Client: The target is a four helix bundle protein from the Patescibacteria group.

Target sequence: MIWFKFYQIIPKAHRHTLGQQIDTLWIELIKTLATATFLQRQEKLPYVRLAIQKVDTLKVLLMILWEAGSLQNEQYISLSIPIEEIGKNLGGWSGQLEKQNSPTSPNGKAGKK

Starting minibinder: PRRRRRRLREERRRLRREMIREARRILREVEEVMEEFERSPDGGDDDSHFFRKILEAILRFFRLVIELFGKKEEEREQ

A model of the two together, with the target as the first chain:
């Protein structure tokens, strides 16, 4: 919450930089998802979890744009819908991968050959 | 005052055009990823369904960005 209030004192040039950060984060998200499709199932879960974190960051950055007046209320609401869809499907995907990858899923292969 | 307002409006419009250009670039990247995915054999039905739904939602997001900032913003400025 405190970090959102600092946006109001940021110069106009930094608003443009925030937009570039959002675009970069989208590209990173898309690359993370594409990488997950090529990995073996046991290796997908960390990338799907990383994608969830990137979506959560995007939600925060979008909210900052809205607080700053760069997004109107209707625009913010409309853009939030597909972002929520992304988050919901990522959550479902991660949950399914957790079930498929291991019933007990310990990280260390302790004592295995 | 009138000259300064016009310059601020033009600068805002330039920045918005840059935003839309970047949104179109990202949209093209997503479309390319979807084409590659459709060419590649699926690793599993469940993974394919989640991945497709996520990409479709990403496409919807950027189509909305282009529509909302390119057209409706100009109408409000009128």
């Amino acid at each position: 919450m405190i970090w959102f209030k600092f946006y109001q004192i940021i110069p106009k040039a930094h608003r443009h930089t925030l937009g570039q950060q959002i675009d970069t984060l989208w590209i990173e998200l898309i690359k993370t998802l594409a990488t997950a499709t090529f990995l073996q199932r046991q290796e997908k879960l960390p990338y799907v979890r990383l994608a969830i974190q990137k979506v959560d960051t995007l939600k925060v950055l979008l909210m900052i744009l809205w607080e700053a007046g760069s997004l109107q209320n209707e625009q913010y609401i409309s853009l939030s819908i597909p972002i929520e869809e992304i988050g919901k499907n990522l959550g479902g995907w991660s949950g399914q991968l957790e079930k498929q990858n291991s019933p007990t899923s310990p990280n260390g292969k302790a004592g295995k050959k | 005052p009138r000259r300064r307002r016009r310059r601020l409006r033009e600068e805002r419009r330039r920045l918005r055009r840059e935003m839309i250009r970047e949104a179109r670039r990202i949209l093209r990247e997503v479309e390319e990823v979807m084409e590659e995915f459709e060419r590649s054999p699926d690793g599993g039905d469940d993974d394919s369904h989640f991945f497709r739904k996520i990409l479709e939602a990403i496409l919807r997001f950027f189509r909305l960005v282009i529509e909302l900032f390119g057209k409706k913003e100009e109408e409000r400025e009128q």

Consultant: All structures and binding changes here are computed predictions, not measurements.

Client: The first design makes L15Q in binder helix 1 and A57F in helix 2. L15 touches target H16, and A57 meets target I86. Is the predicted effect affinity-enhancing, affinity-reducing or affinity-neutral?

Consultant: Affinity-neutral in the prediction, so the starting design remains the current lead. Q15 lets go of H16, while F57 spreads over target P82, E85 and I86. A loss and a gain may cancel, or neither may matter much.

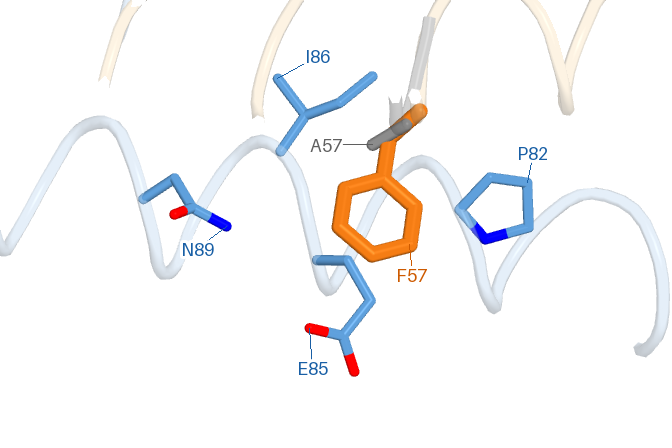
A57F beside target P82, E85, I86 and N89, with the old side chain gray, the new one orange and target residues blue. Here and below, any dashes link polar atoms that lie close in one sampled model; the discussion ignores those that don't recur across predictions.

Client: Is predicted binding lower or higher after L15M, I58V and F61L? In helix 2, I58 contacts target W26 and I86, and F61 nestles among target W26, L79, P82 and I83.

Consultant: Predicted to be lower. M15 only grazes target H16, V58 loses W26, and L61 keeps its partners. Smaller side chains probably fill this hydrophobic patch less well, though no mutation is isolated.

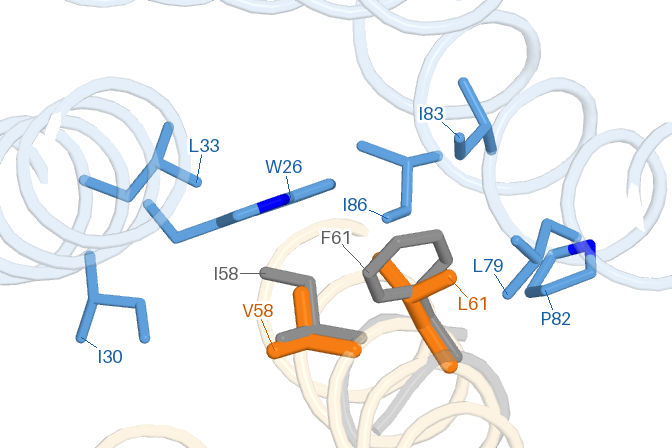
F61L and I58V among target W26, L79, P82, I83 and I86.

Client: Is the E11Q, F61W, L68V design predicted to strengthen or weaken binding? E11 in helix 1 has no regular partner; L68 in helix 2 meets target Q75 and L79.

Consultant: Neither; predicted binding stays about the same. The pose shifts, Q11 stays free and V68 retains only Q75. W61 keeps the phenylalanine's neighbours and hydrogen-bonds to the target L79 backbone, suggesting a larger aromatic can fit.

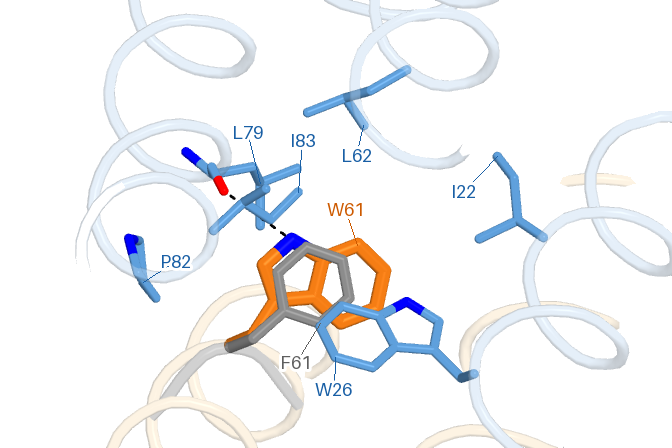
F61W with target W26, L62, L79, P82 and I83.

Client: Categorise E18Q with E22D, both in helix 1. E18 brushes target H16, and E22 sits near the similarly negative target D23.

Consultant: Modelled as affinity-neutral. Q18 skims target Q20, and D22 touches D23 but is still acidic, so any repulsion presumably persists.

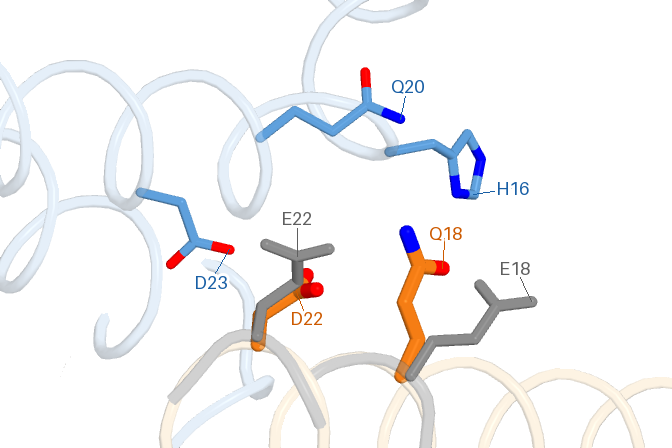
E22D and E18Q near target H16, Q20 and D23.

Client: In helix 2, F50 covers target N89, G92, W93 and Q96, and L64 touches target P82. Is expected binding lower or higher after F50Q and L64Y?

Consultant: Lower, by prediction. Q50 holds only W93, while Y64 reaches target S78 and P82. Binder D46 loses Q96, and binder K53 loses N89. A polar amide may suit the tryptophan poorly, but the bulky tyrosine could also contribute.

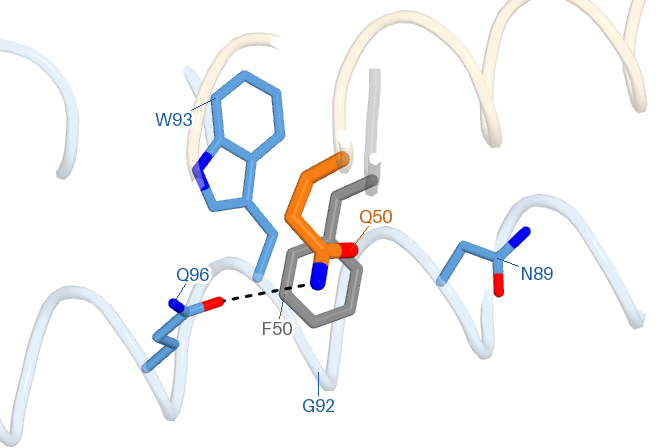
F50Q facing target N89, G92, W93 and Q96.

Client: Should F50V with E56L strengthen or weaken binding? The same ring goes, and E56 in helix 2 has no lasting target contact.

Consultant: Neither; computed binding is about level. V50 keeps target N89 and W93, L56 finds no partner, and binder D46 again loses target Q96. A modest hydrophobic group seems sufficient at position 50.

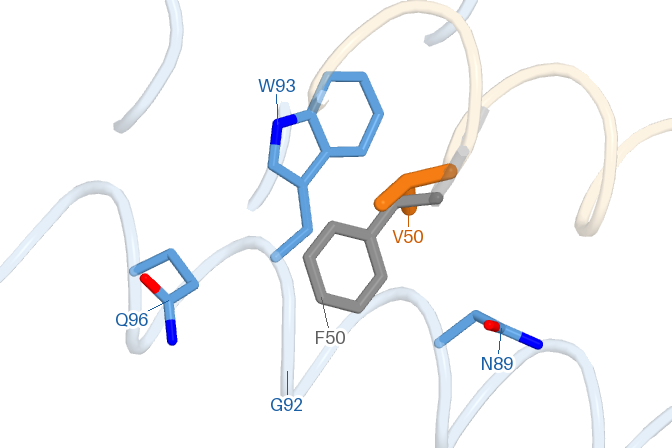
F50V beside target N89, G92, W93 and Q96.

Client: Categorise F50V paired with R76L, which changes a binder loop residue with no stable target contact.

Consultant: Predicted affinity-neutral. L76 stays unengaged, and V50 touches only target W93. Glutamine does likewise, so that smaller footprint alone cannot explain the F50Q design's setback.

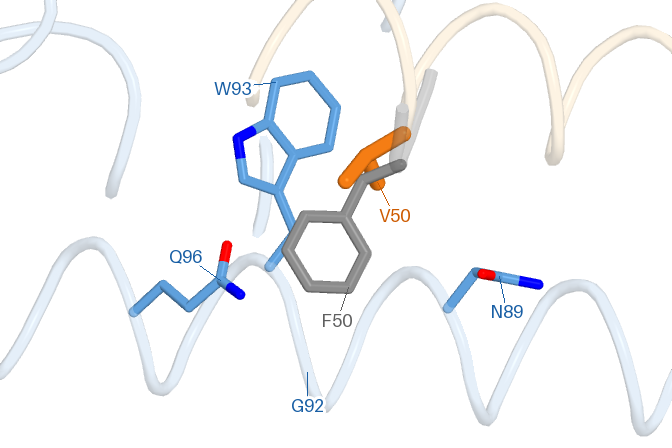
F50V with target N89, G92, W93 and Q96.

Client: L8 in helix 1 grazes target K12, and F69 in helix 2 rests against target L71 and Q75. Is modelled binding lower or higher after L8W and F69Y?

Consultant: Neither; the prediction is essentially the same. W8 has no settled contact, Y69 only brushes target S70, L71 and Q75, and binder L64 loses target P82. This edge of the interface appears forgiving.

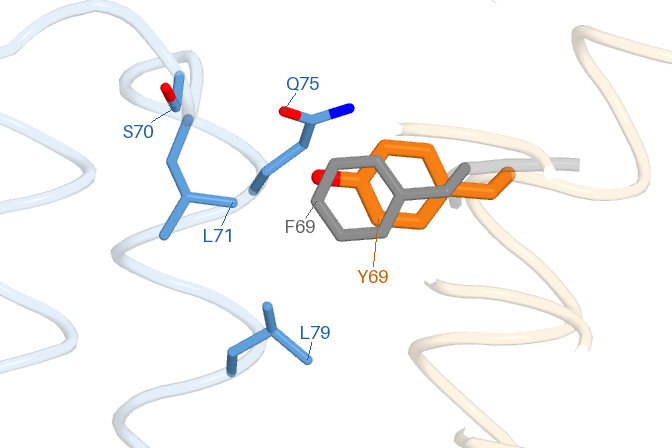
F69Y near target S70, L71, Q75 and L79.

Client: Is E18M with E22D predicted to strengthen or weaken binding? These are the glutamates near target H16 and D23 again.

Consultant: Neither; predicted binding hardly moves. M18 finds no consistent partner, and D22 still faces D23. Shortening the acid leaves the charge mismatch in place.

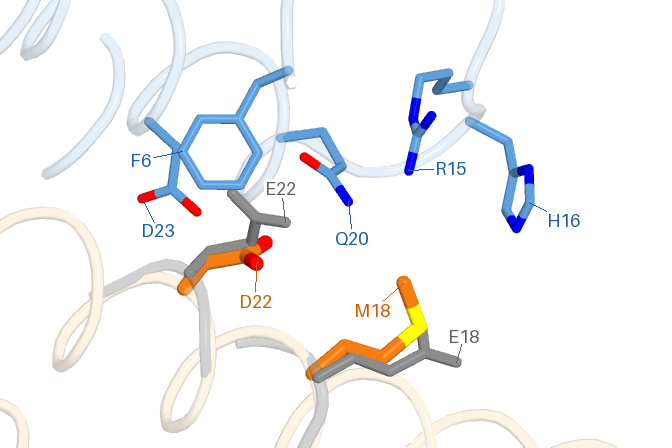
E22D and E18M near target R15, H16, Q20 and D23.

Client: Categorise I26E with F62T. Binder I26 in helix 1 lightly touches target D23 and I30; F62 in helix 2 leans on target W26.

Consultant: Predicted affinity-reducing. E26 contacts target D23 and I27, bringing another negative charge beside D23. T62 hydrogen-bonds to W26 in place of aromatic packing. Repulsion, the lost ring or both could be responsible.

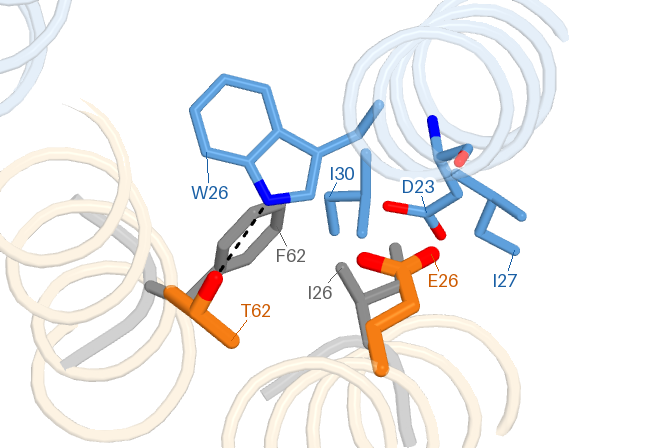
I26E and F62T with target D23, W26, I27 and I30.

Client: Is predicted binding lower or higher after L15E and S40R? L15 touches target H16, while S40, in the loop between the binder's helices, has no regular partner.

Consultant: Predicted to be higher, so this becomes the current lead and both mutations carry forward. E15 has no stable contact here, but R40 lies against target F38. Arginine's long chain and flat charged tip suit aromatic rings, which may explain the gain, although the mutations aren't separated.

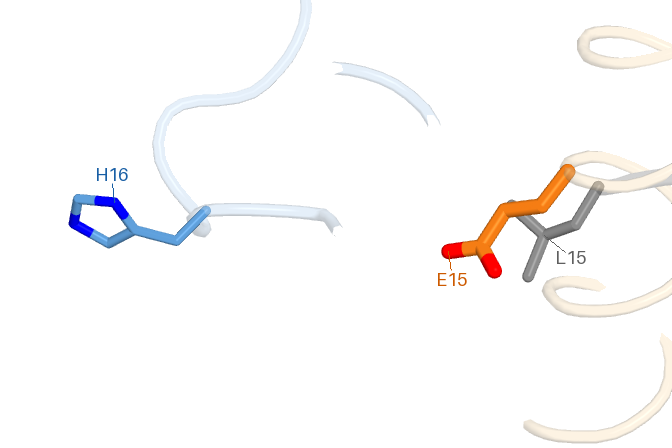
L15E beside target H16.

Client: On that lead, should E29Y with F61P strengthen or weaken binding? E29 in helix 1 is unengaged, and F61 sits among target W26, L79, P82 and I83.

Consultant: Predicted to weaken it. Y29 reaches target I30, but P61 keeps only W26 and P82. Proline removes the ring and lacks the backbone hydrogen-bond donor a helix uses, so both packing and helix shape may suffer.

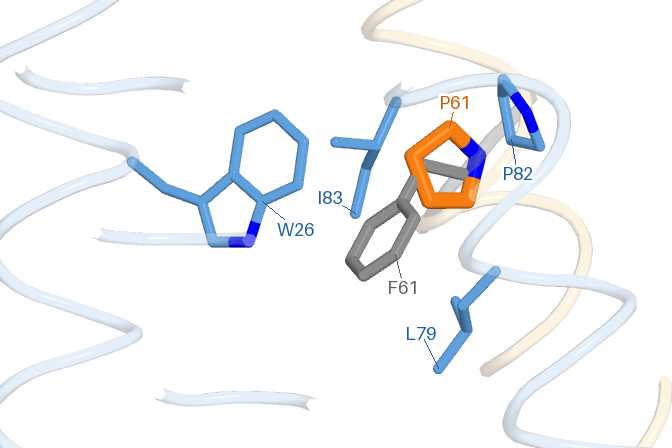
F61P among target W26, L79, P82 and I83.

Client: Categorise F62L with L68I. F62 contacts target W26, and L68 contacts target Q75 and L79.

Consultant: Affinity-reducing, as modelled. L62 loses steady contact with W26. I68 keeps its partners, though binder F69 loses Q75. The missing ring against the tryptophan is a plausible cause, without excluding an effect of I68.

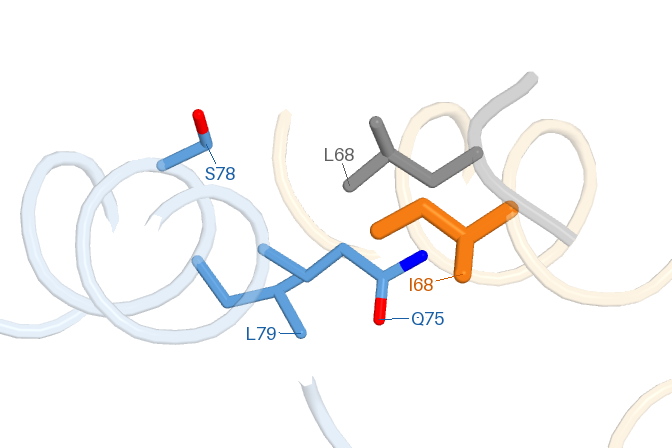
L68I beside target Q75, S78 and L79.

Client: Is expected binding lower or higher after E22H, E29L and D46N? E22 faces target D23, E29 is free, and D46, early in helix 2, hydrogen-bonds to target Q96.

Consultant: Neither; essentially the same in the prediction. H22 meets D23 without the like charge, L29 touches target I30, and N46 only skims Q96. Gains on helix 1 might offset the lost hydrogen bond.

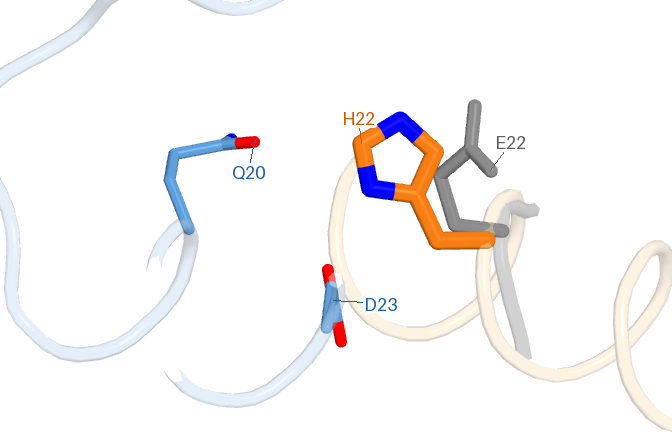
E22H near target Q20 and D23.

Client: Is the E22K, I26R, K72M design predicted to strengthen or weaken binding? In the current lead, E22 is near target D23, I26 rests on target D23 and I27, and K72 in helix 2 brushes target Q72 and Q75.

Consultant: Predicted to strengthen it, and all three mutations enter the current lead. K22 touches D23, and R26 forms a salt bridge with it while keeping I27. M72 remains marginal. Replacing repulsion with attraction around D23 is the likely reason, though individual shares are unknown.

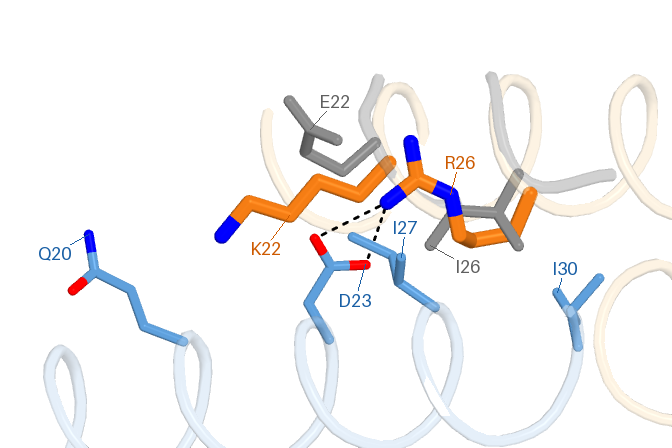
I26R and E22K with target Q20, D23, I27 and I30.

Client: Categorise R26L, F50A and F69Y together. R26 pairs with target D23, F50 covers the patch around target W93, and F69 meets target L71 and Q75.

Consultant: Expected to be affinity-reducing. L26 retains only target I27, A50 only W93, and Y69 grazes target S70 and L71. Binder K22 picks up a salt bridge to D23, apparently without compensating. Losing the arginine, shrinking position 50 below valine's size, or both may be the cost.

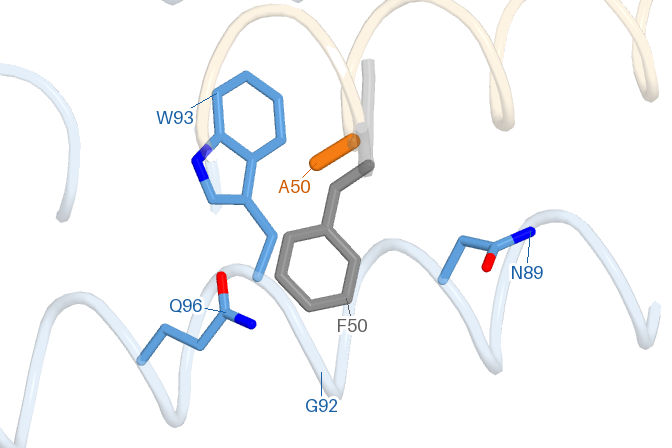
F50A facing target N89, G92, W93 and Q96.

Client: V30 in helix 1 touches target I30, and D46 rests against target Q96. Is predicted binding lower or higher after V30A and D46F?

Consultant: Higher, by prediction, and both join the current lead. A30 hardly reaches I30, while F46 spans target R41, W93, Q96, L97 and Q100. Binder R26 gains target W26, and binder V33 gains target A34. The ring probably buries surface that aspartate leaves open, and alanine may let helix 1 settle closer; either could contribute.

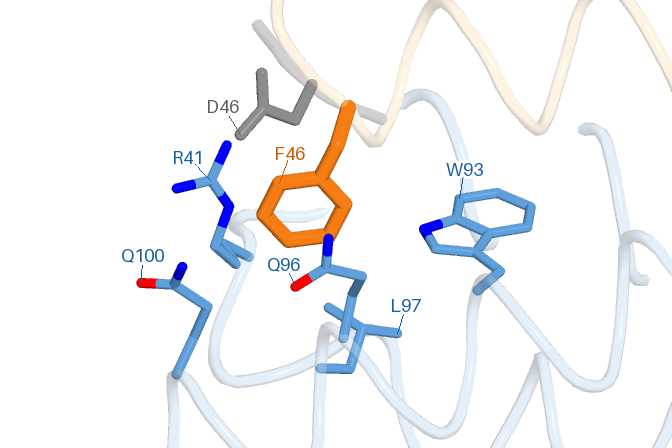
D46F among target R41, W93, Q96, L97 and Q100.

Client: Should R26S with F62Y strengthen or weaken binding? Binder R26 now engages target D23, W26 and I27, and F62 also meets W26.

Consultant: Predicted to weaken it greatly. S26 offers only a hydrogen bond to D23, while Y62 still touches W26. Binder E15, V33 and E36 lose the contacts they have in the current lead with target R15, A34 and F38, respectively. Helix 1 may loosen without its arginine, though tyrosine's added hydroxyl could also interfere.

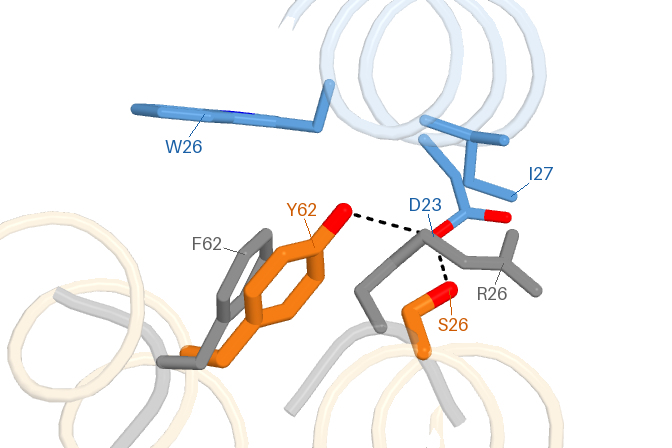
R26S and F62Y beside target D23, W26 and I27.

Client: Categorise F51I, F62H and L64N, all in helix 2. F51 contacts target L33, T37 and W93, F62 meets target W26, and L64 now touches target S78 and L79.

Consultant: Predicted affinity-neutral, so the current lead stays. I51 loses L33, H62 keeps W26, and N64 hydrogen-bonds to the S78 backbone. Histidine's ring may stand in for phenylalanine's, and contacts gained and lost elsewhere may balance.

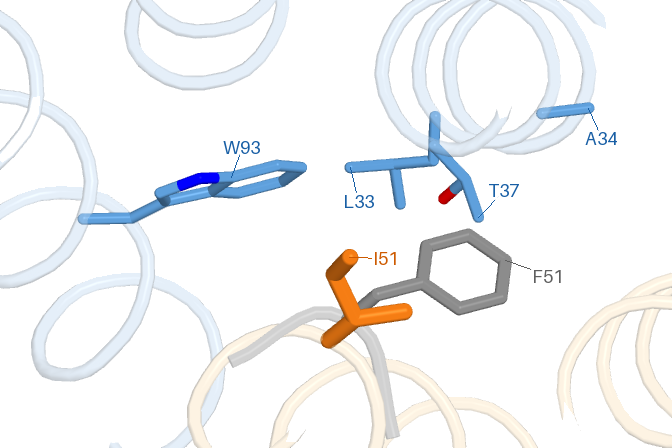
F51I with target L33, A34, T37 and W93.

Client: Which design is best overall?

Consultant: The one carrying L15E, E22K, I26R, V30A, S40R, D46F and K72M. Its predicted binding is far better than the starting design's, and its interface is modelled with confidence.

Final sequence: PRRRRRRLREERRRERREMIRKARRRLREAEEVMEEFERRPDGGDFDSHFFRKILEAILRFFRLVIELFGKMEEEREQ

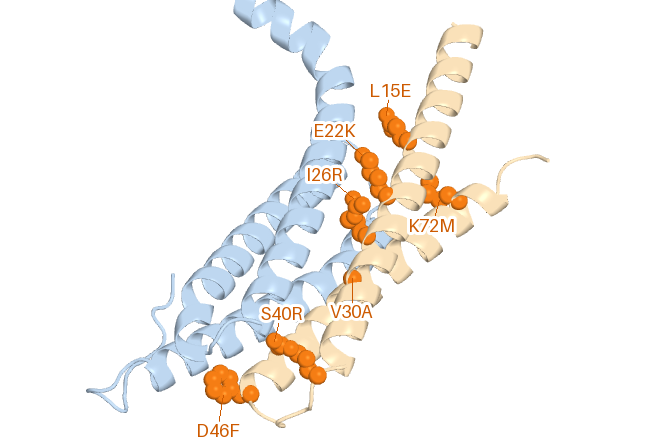
The final complex, with the target pale blue, the binder pale orange and side chains that differ from the start as orange spheres.

Client: What does this target want from a binder?

Consultant: The predictions favor a hydrophobic face on helix 2. Binder F46, F50, F51 and I54 gather around target W93, while I58, F61 and F62 cover target W26 and its neighbours. They favor aromatics at 46 and 61, a hydrophobic group at least valine's size at 50, and phenylalanine or perhaps histidine at 62.

Around that core, they favor positive side chains at binder 22 and 26 facing target D23, and arginine at 40 against target F38. Binder E15 pairs with target R15, binder D45 and D47 with target R41, and binder R60 with target E85.

They argue against acids near target D23, shortening binder R26, glutamine or alanine at 50, and removing the rings at 61 or 62. Because the mutations come in combinations, each preference remains an inference.